The target is a YokE-like PH domain-containing protein from Microbacterium.

Target sequence: MRRENARERLAAALLPEEVPLLTVEAESSPPARGGLLAVTPTRVVFASTTDTWTVELRRVTNVFLEQEYSRGLIRIESAQPRFFGAEASDAQRVVAAIRAGRP

Starting binder sequence: MDPKNLDFEELQGFKDPQALAKVLREQARELYGQIKKKTGKKWRPFLDIKSNAFLIGRGGPKAKEYLKQIEALWKKLVQ

The predicted pose of the binder on its target:
């Protein structure tokens, strides 16, 4: 169960002709599961080797970043909160992309 | 104050979920600082501790479940 499988699952979760603006390695939580976190012009998409999660940017009510040394904790608020951890610079890029894409 | 000595039996007695979450977040930050100095590879348990602590602070019916998850992760980190 390698990164290739997560990339395949990510590609399958994208809409036809949807192209991510940004894709980073991230861990969803809880429980911690490694995968890929992408921001598209309209959505946030996470894919692991076993699961996917998506949310439309227009339905994101808030996004928070807590930096812990070399890591960032991302909290995305919509109908229910979702948590992601990534390298600090990647987490900053994800949060900025989400904020820029929200209407 | 040493986060390695955190008393989870005492924490189960907290009645204010926001106060419990605050204590857990503060202690988790201290613990991560100690562990990061020794090894940089214990991020995943720490991510789960922080997310479960947030969920505790919301005061829902699963708070005890989240606390038990944190306790298990904490014990693995301090061994």
């Amino acid at each position: 169960m390698r990164r290739e499988n997560a990339r395949e699952r990510l590609a399958a979760a994208l809409l036809p002709e949807e192209v991510p603006l940004l894709t980073v390695e991230a861990e969803s939580s809880p429980p911690a599961r490694g995968g890929l976190l992408a921001v598209t012009p309209t959505r946030v998409v996470f894919a692991s080797t076993t699961d996917t999660w998506t949310v439309e940017l227009r339905r994101v009510t808030n996004v928070f970043l807590e930096q812990e040394y070399s890591r960032g904790l991302i909290r995305i608020e919509s109908a229910q909160p979702r948590f992601f951890g990534a390298e600090a610079s990647d987490a900053q890029r994800v949060v900025a992309a989400i904020r820029a894409g929200r209407p | 104050m040493d986060p390695k000595n955190l008393d989870f039996e005492e924490l189960q007695g907290f009645k204010d979920p926001q106060a419990l979450a605050k204590v857990l977040r503060e202690q988790a930050r201290e613990l991560y600082g100690q562990i990061k100095k020794k090894t940089g590879k214990k991020w995943r348990p720490f991510l789960d501790i922080k997310s479960n602590a947030f969920l505790i602070g919301r005061g829902g019916p699963k708070a005890k479940e989240y606390l038990k998850q944190i306790e298990a992760l904490w014990k693995k980190l301090v061994q």

All structures and binding effects described here are computed rather than measured, and they may be mistaken.

Carrying D48A, the binder is predicted to interact with the target far more weakly than the starting design, which is the current lead. In helix 3 of the binder, D48 hydrogen-bonds to target S29 and the backbone of A32 while resting against the P30, P31 and A32 loop. Alanine cannot form these bonds, which may explain why the variant cannot be placed reliably on the target.

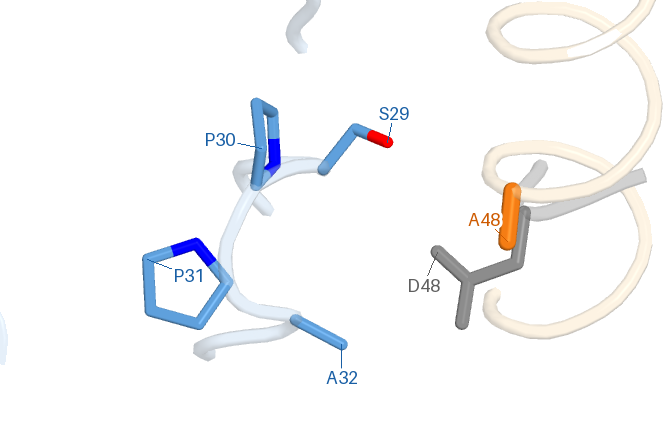
D48A beside target S29, P30, P31 and A32, with the old side chain in gray, the new one in orange and target residues in blue. Throughout, dashed lines are the polar contacts of just the one model drawn; the text goes by what most predictions agree on, which may be fewer bonds.

S51Y is expected to leave binding about as it is. Binder S51, in helix 3, hydrogen-bonds to target S29 and touches F83. Tyrosine instead lies against target P30 and F83 and bonds to the backbone of P81. Several other contacts shift, and the gains appear to offset the losses. The substitution is not carried forward.

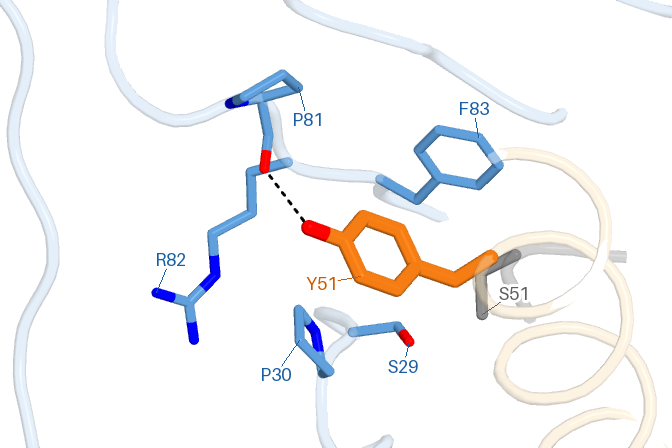
S51Y with target S29, P30, P81 and F83.

For D48S, the prediction is that binding deteriorates sharply. Serine only grazes target S29 and A32, without the hydrogen bonds of aspartate. A polar group alone therefore seems insufficient, and the reach or charge of the carboxylate probably matters.

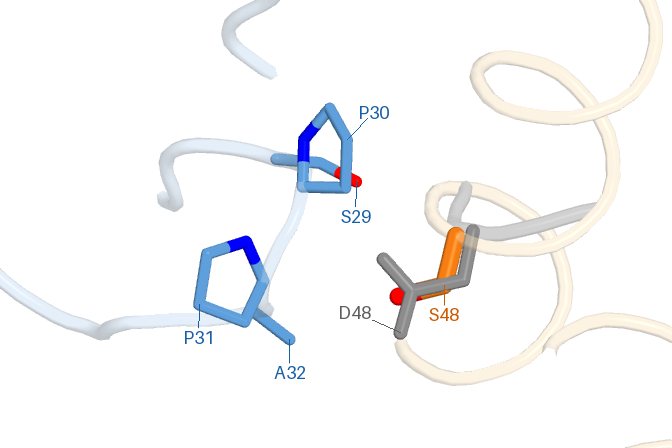
D48S beside the target segment from S29 to A32.

Relative to the current lead, W43Q weakens the modelled association with the target. Tryptophan and glutamine both lean on target R71 from helix 3, so a change of partner does not explain the result. The broad indole ring may simply cover the arginine better than a small, flexible amide does.

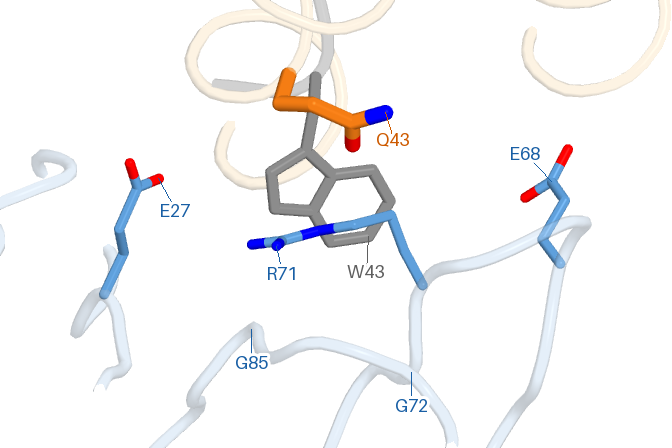
W43Q among target E27, E68, R71, G72 and G85.

With F54R, the binder forms a computed interaction far weaker than that of the current lead. F54, in helix 3, sits against target R75, P81 and F83. Arginine gains a salt bridge to target E66, but it leaves P81 and brings a positive charge close to R75. Repulsion at R75 plausibly outweighs the new bridge.

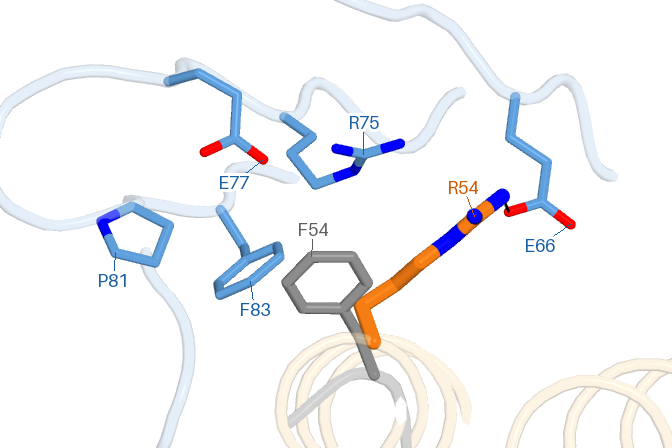
F54R with target E66, R75, P81 and F83.

R44W is expected to have little effect on binding. Binder R44, in helix 3, forms a salt bridge with target E27 and a hydrogen bond to the backbone of A32, whereas tryptophan merely rests on A32. These polar contacts thus appear dispensable, at least when a large side chain takes their place. The current lead keeps R44.

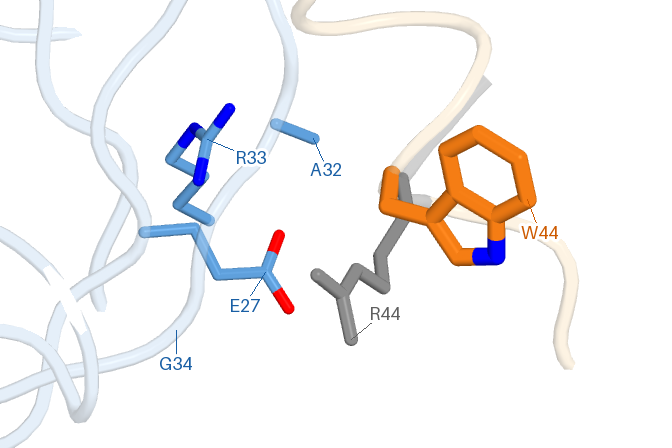
R44W near target E27, A32, R33 and G34.

For F46W with D48N, the modelled result is that binding deteriorates greatly. In helix 3, F46 contacts target E68, while the larger tryptophan finds no stable partner. N48 keeps the hydrogen bond to target S29 but loses hold of the loop from P30 to A32. That loss agrees with the earlier results at position 48, although either substitution could contribute.

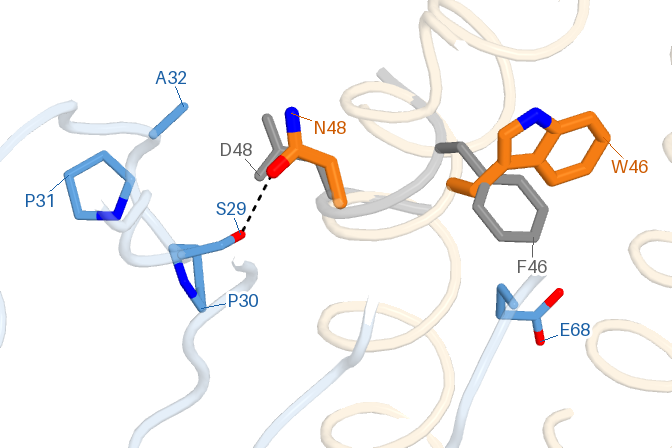
D48N and F46W with target S29, P30, P31, A32 and E68.

Compared with the current lead, L47R with K50L greatly weakens the predicted association. Binder L47 lies against target E27, S29 and G85, and arginine trades this fit for a salt bridge to E27 and contact with L73. One turn along helix 3, L50 still touches target L73 but cannot make the salt bridges of lysine to E66 and E68. Moving the positive charge along the helix seems a poor exchange, though the two effects cannot be separated.

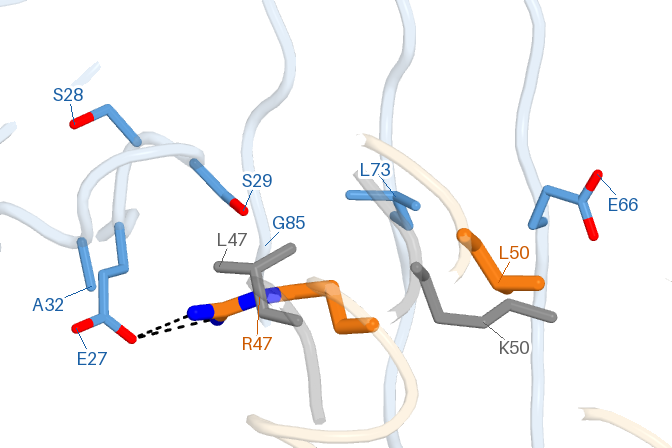
L47R and K50L with target E27, S29, E66, L73 and G85.

Carrying R29N and W43Q, the binder is predicted to interact more weakly than the current lead. R29, in helix 2, forms salt bridges with target E66 and E68, whereas asparagine hardly reaches E66. Q43 has no lasting contact here, and binder R44 loses contacts with target E27 and A32. Since W43Q is unfavorable alone, the cost of R29N, if any, is unclear.

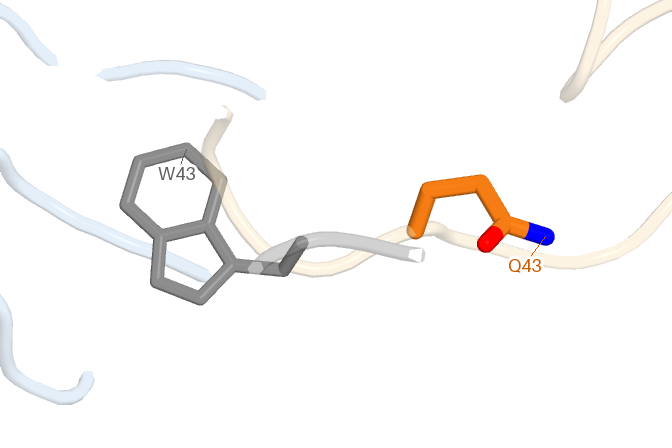
W43Q with the old binder laid onto the new pose and no target residue close enough to be drawn.

F54E is expected to improve binding. Glutamate gives up the contact with target P81 but stays against R75 and F83 and adds a salt bridge to R75. Together with the result for arginine, this suggests that position 54 responds to the positive charge of target R75. The variant becomes the current lead.

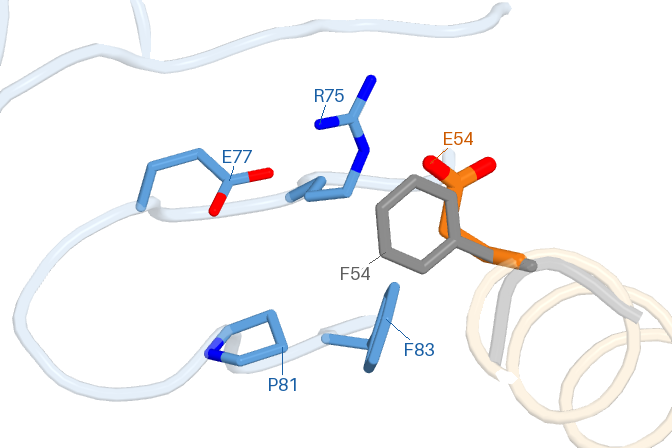
F54E with target R75, E77, P81 and F83.

For R44D with L47F, the prediction is that binding deteriorates severely. D44 loses the salt bridge to target E27 and the contact with A32, leaving one acid at the fringe of another. F47 reaches more of the target than leucine, adding L73, F83 and F84, but binder R29 loses its bridge to target E66. Charge mismatch, crowding by the ring, or both may be responsible.

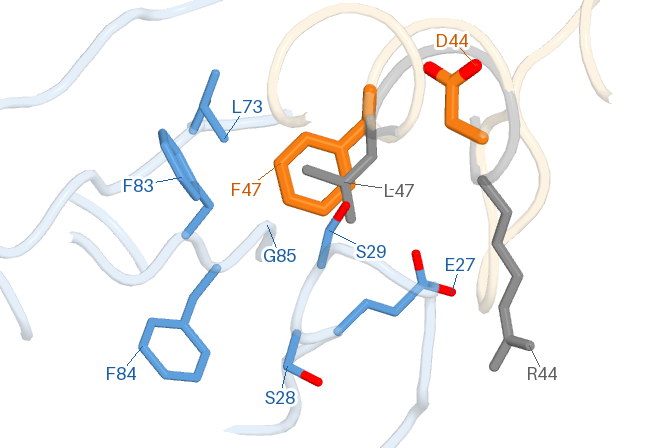
L47F and R44D with target E27, S29, L73, F83, F84 and G85.

Relative to the current lead, K36Y with S51M greatly weakens the computed association. In the lead, binder loop residue K36 rests on target Y69, and S51 fits against target S29 and F83. The variant yields no dependable bound structure, so contacts cannot show which substitution is responsible.

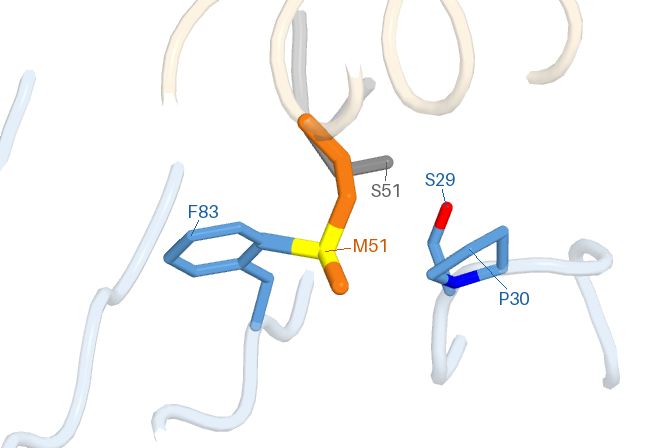
S51M beside target S29, P30 and F83.

With R29H and E54W, the binder forms a predicted interaction stronger than that of the current lead. Histidine replaces the salt bridges to target E66 and E68 with hydrogen bonds to E68 and Y69, and it also lies against Y69. Tryptophan surrenders the bridge to target R75 but covers R75, P81 and F83, a patch that plausibly suits a broad aromatic ring. Neither substitution can be credited alone, and both pass into the new current lead.

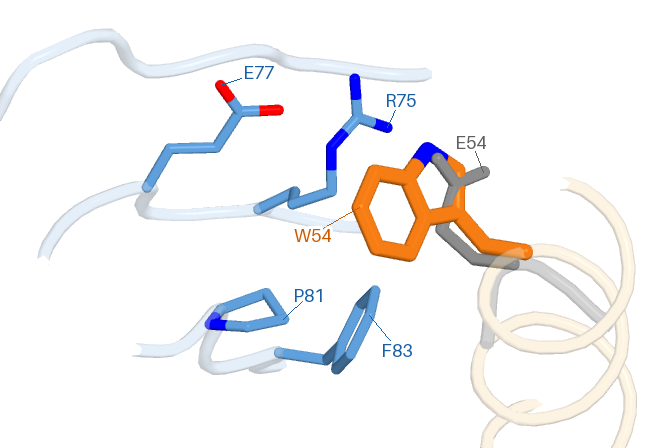
E54W with target R75, E77, P81 and F83.

G40K is expected to strengthen binding. Glycine at this early position in helix 3 has no persistent target contact, and lysine only brushes target E27 and R71. Meanwhile, binder K38 takes over from K36 against target Y69. These modest changes do not clearly explain the gain, although an adjustment of the adjoining binder loop is possible. K40 joins the current lead.

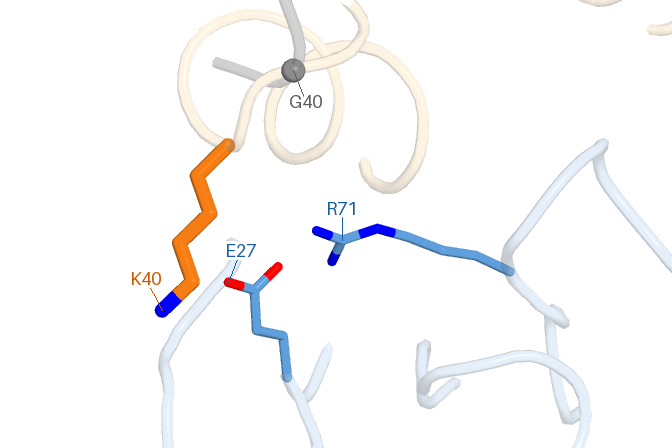
G40K near target E27 and R71, with the old binder laid onto the new pose.

For R44Y with S51G, the computed result is that binding deteriorates sharply. The substitutions remove the arginine that meets target E27 and A32 and the serine that meets S29 and F83, and the position of the variant on the target is uncertain. Because position 44 tolerates tryptophan, suspicion falls on glycine, which has no side chain and can destabilize a helix, but it is not tested alone.

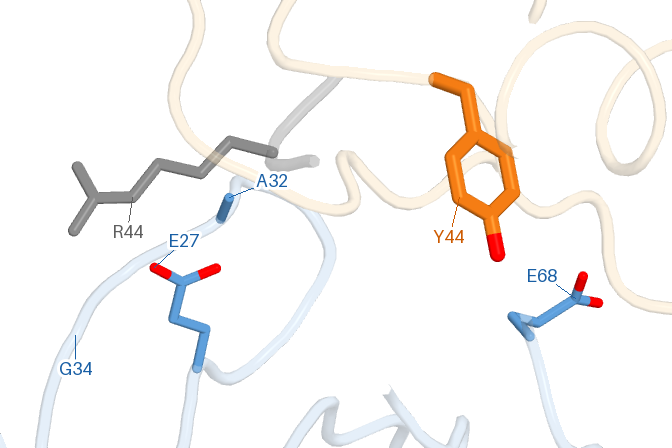
R44Y with target E27, A32, G34 and E68, the variant laid onto the earlier design's pose.

Compared with the current lead, R44L with S51A leaves the modelled association essentially unchanged. Leucine stays against target E27 and A32 without a salt bridge, and binder K40 now forms one with E27, perhaps compensating. Alanine loses the hydrogen bond to target S29 but nestles among S29, P30 and F83. Binder H29 also parts from target Y69. The serine hydroxyl again seems optional, and neither substitution is retained.

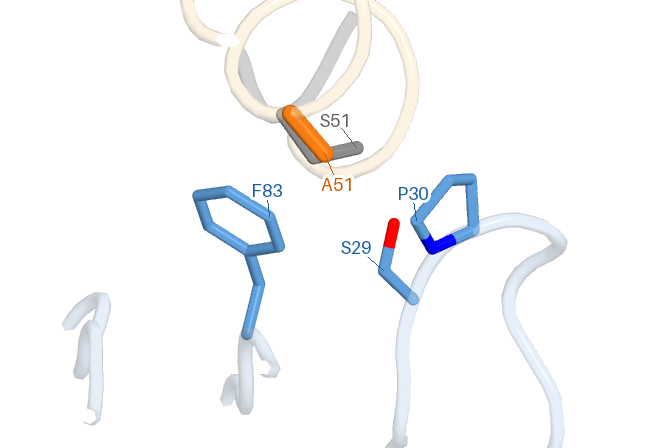
S51A beside target S29, P30 and F83.

Carrying G33L, the binder is predicted to interact far more weakly than the current lead. G33, in helix 2, lies just within reach of target Y69. Leucine establishes no stable contact of its own, and binder H29 loses its hydrogen bonds to target E68 and Y69. The added bulk may prevent helix 2 from settling close to this part of the target.

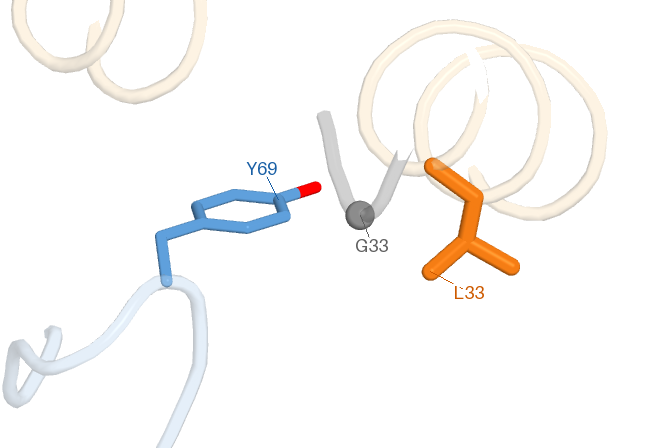
G33L next to target Y69.

H29N is expected to leave binding roughly as it is. Asparagine only skims target E66 and E68, giving up the hydrogen bonds of histidine to E68 and Y69. New contacts elsewhere, including a backbone hydrogen bond from binder K38 to target R71, may compensate. The histidine contacts therefore appear replaceable, though the current lead keeps H29.

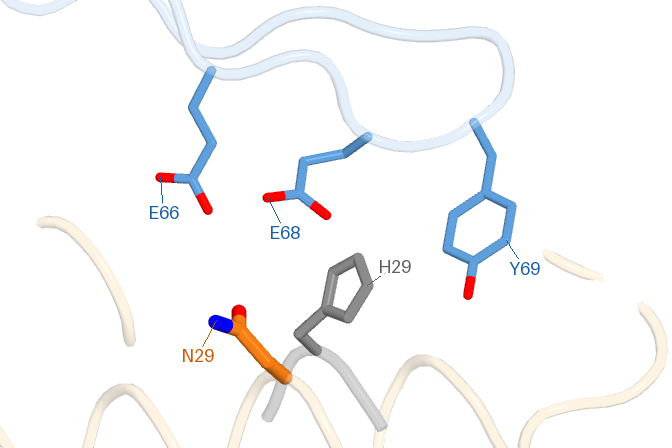
H29N with target E66, E68 and Y69.

The best design overall is the lead established by G40K. It differs from the start by R29H, G40K and F54W, its predicted binding is far better, and its interface is modelled with confidence.

Final binder sequence: MDPKNLDFEELQGFKDPQALAKVLREQAHELYGQIKKKTKKKWRPFLDIKSNAWLIGRGGPKAKEYLKQIEALWKKLVQ

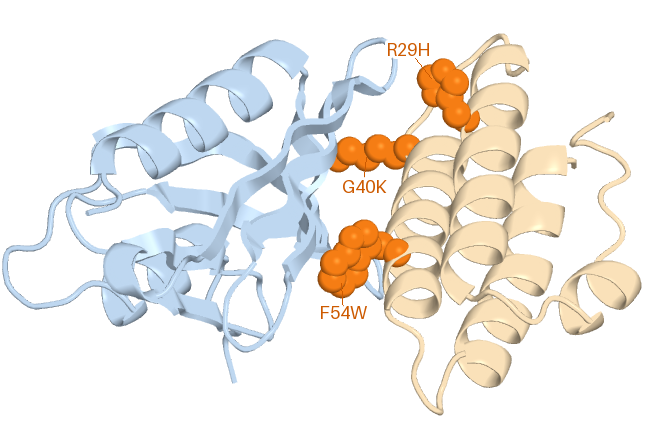
The whole final complex, with the target in pale blue, the binder in pale orange and the side chains from R29H, G40K and F54W as orange spheres.

The predictions favor a binder that presents helix 3 to the target strands and the loop from P30 to A32. The clearest preference is for aspartate at binder position 48, bonded to target S29 and the backbone of A32. Position 54 does best with tryptophan over target R75, P81 and F83, a result obtained together with R29H, while glutamate also improves on phenylalanine. The favored designs keep W43 against target R71, F46 against target E68, L47 against target E27, S29 and G85, and K50 paired with target E66 and E68, although the evidence for F46, L47 and K50 comes only from paired substitutions. Lysine is preferred to glycine at position 40, and glycine to leucine at position 33, near target Y69.

Other binder positions allow more choice. Position 29 accepts histidine or asparagine, position 44 arginine, tryptophan or leucine, and position 51 serine, tyrosine or alanine. The predictions disfavor replacing D48, placing a positive charge at 54, exchanging W43 for glutamine and adding bulk at 33. They also count against R44D with L47F, K36Y with S51M, and R44Y with S51G, without settling which member of each pair to avoid.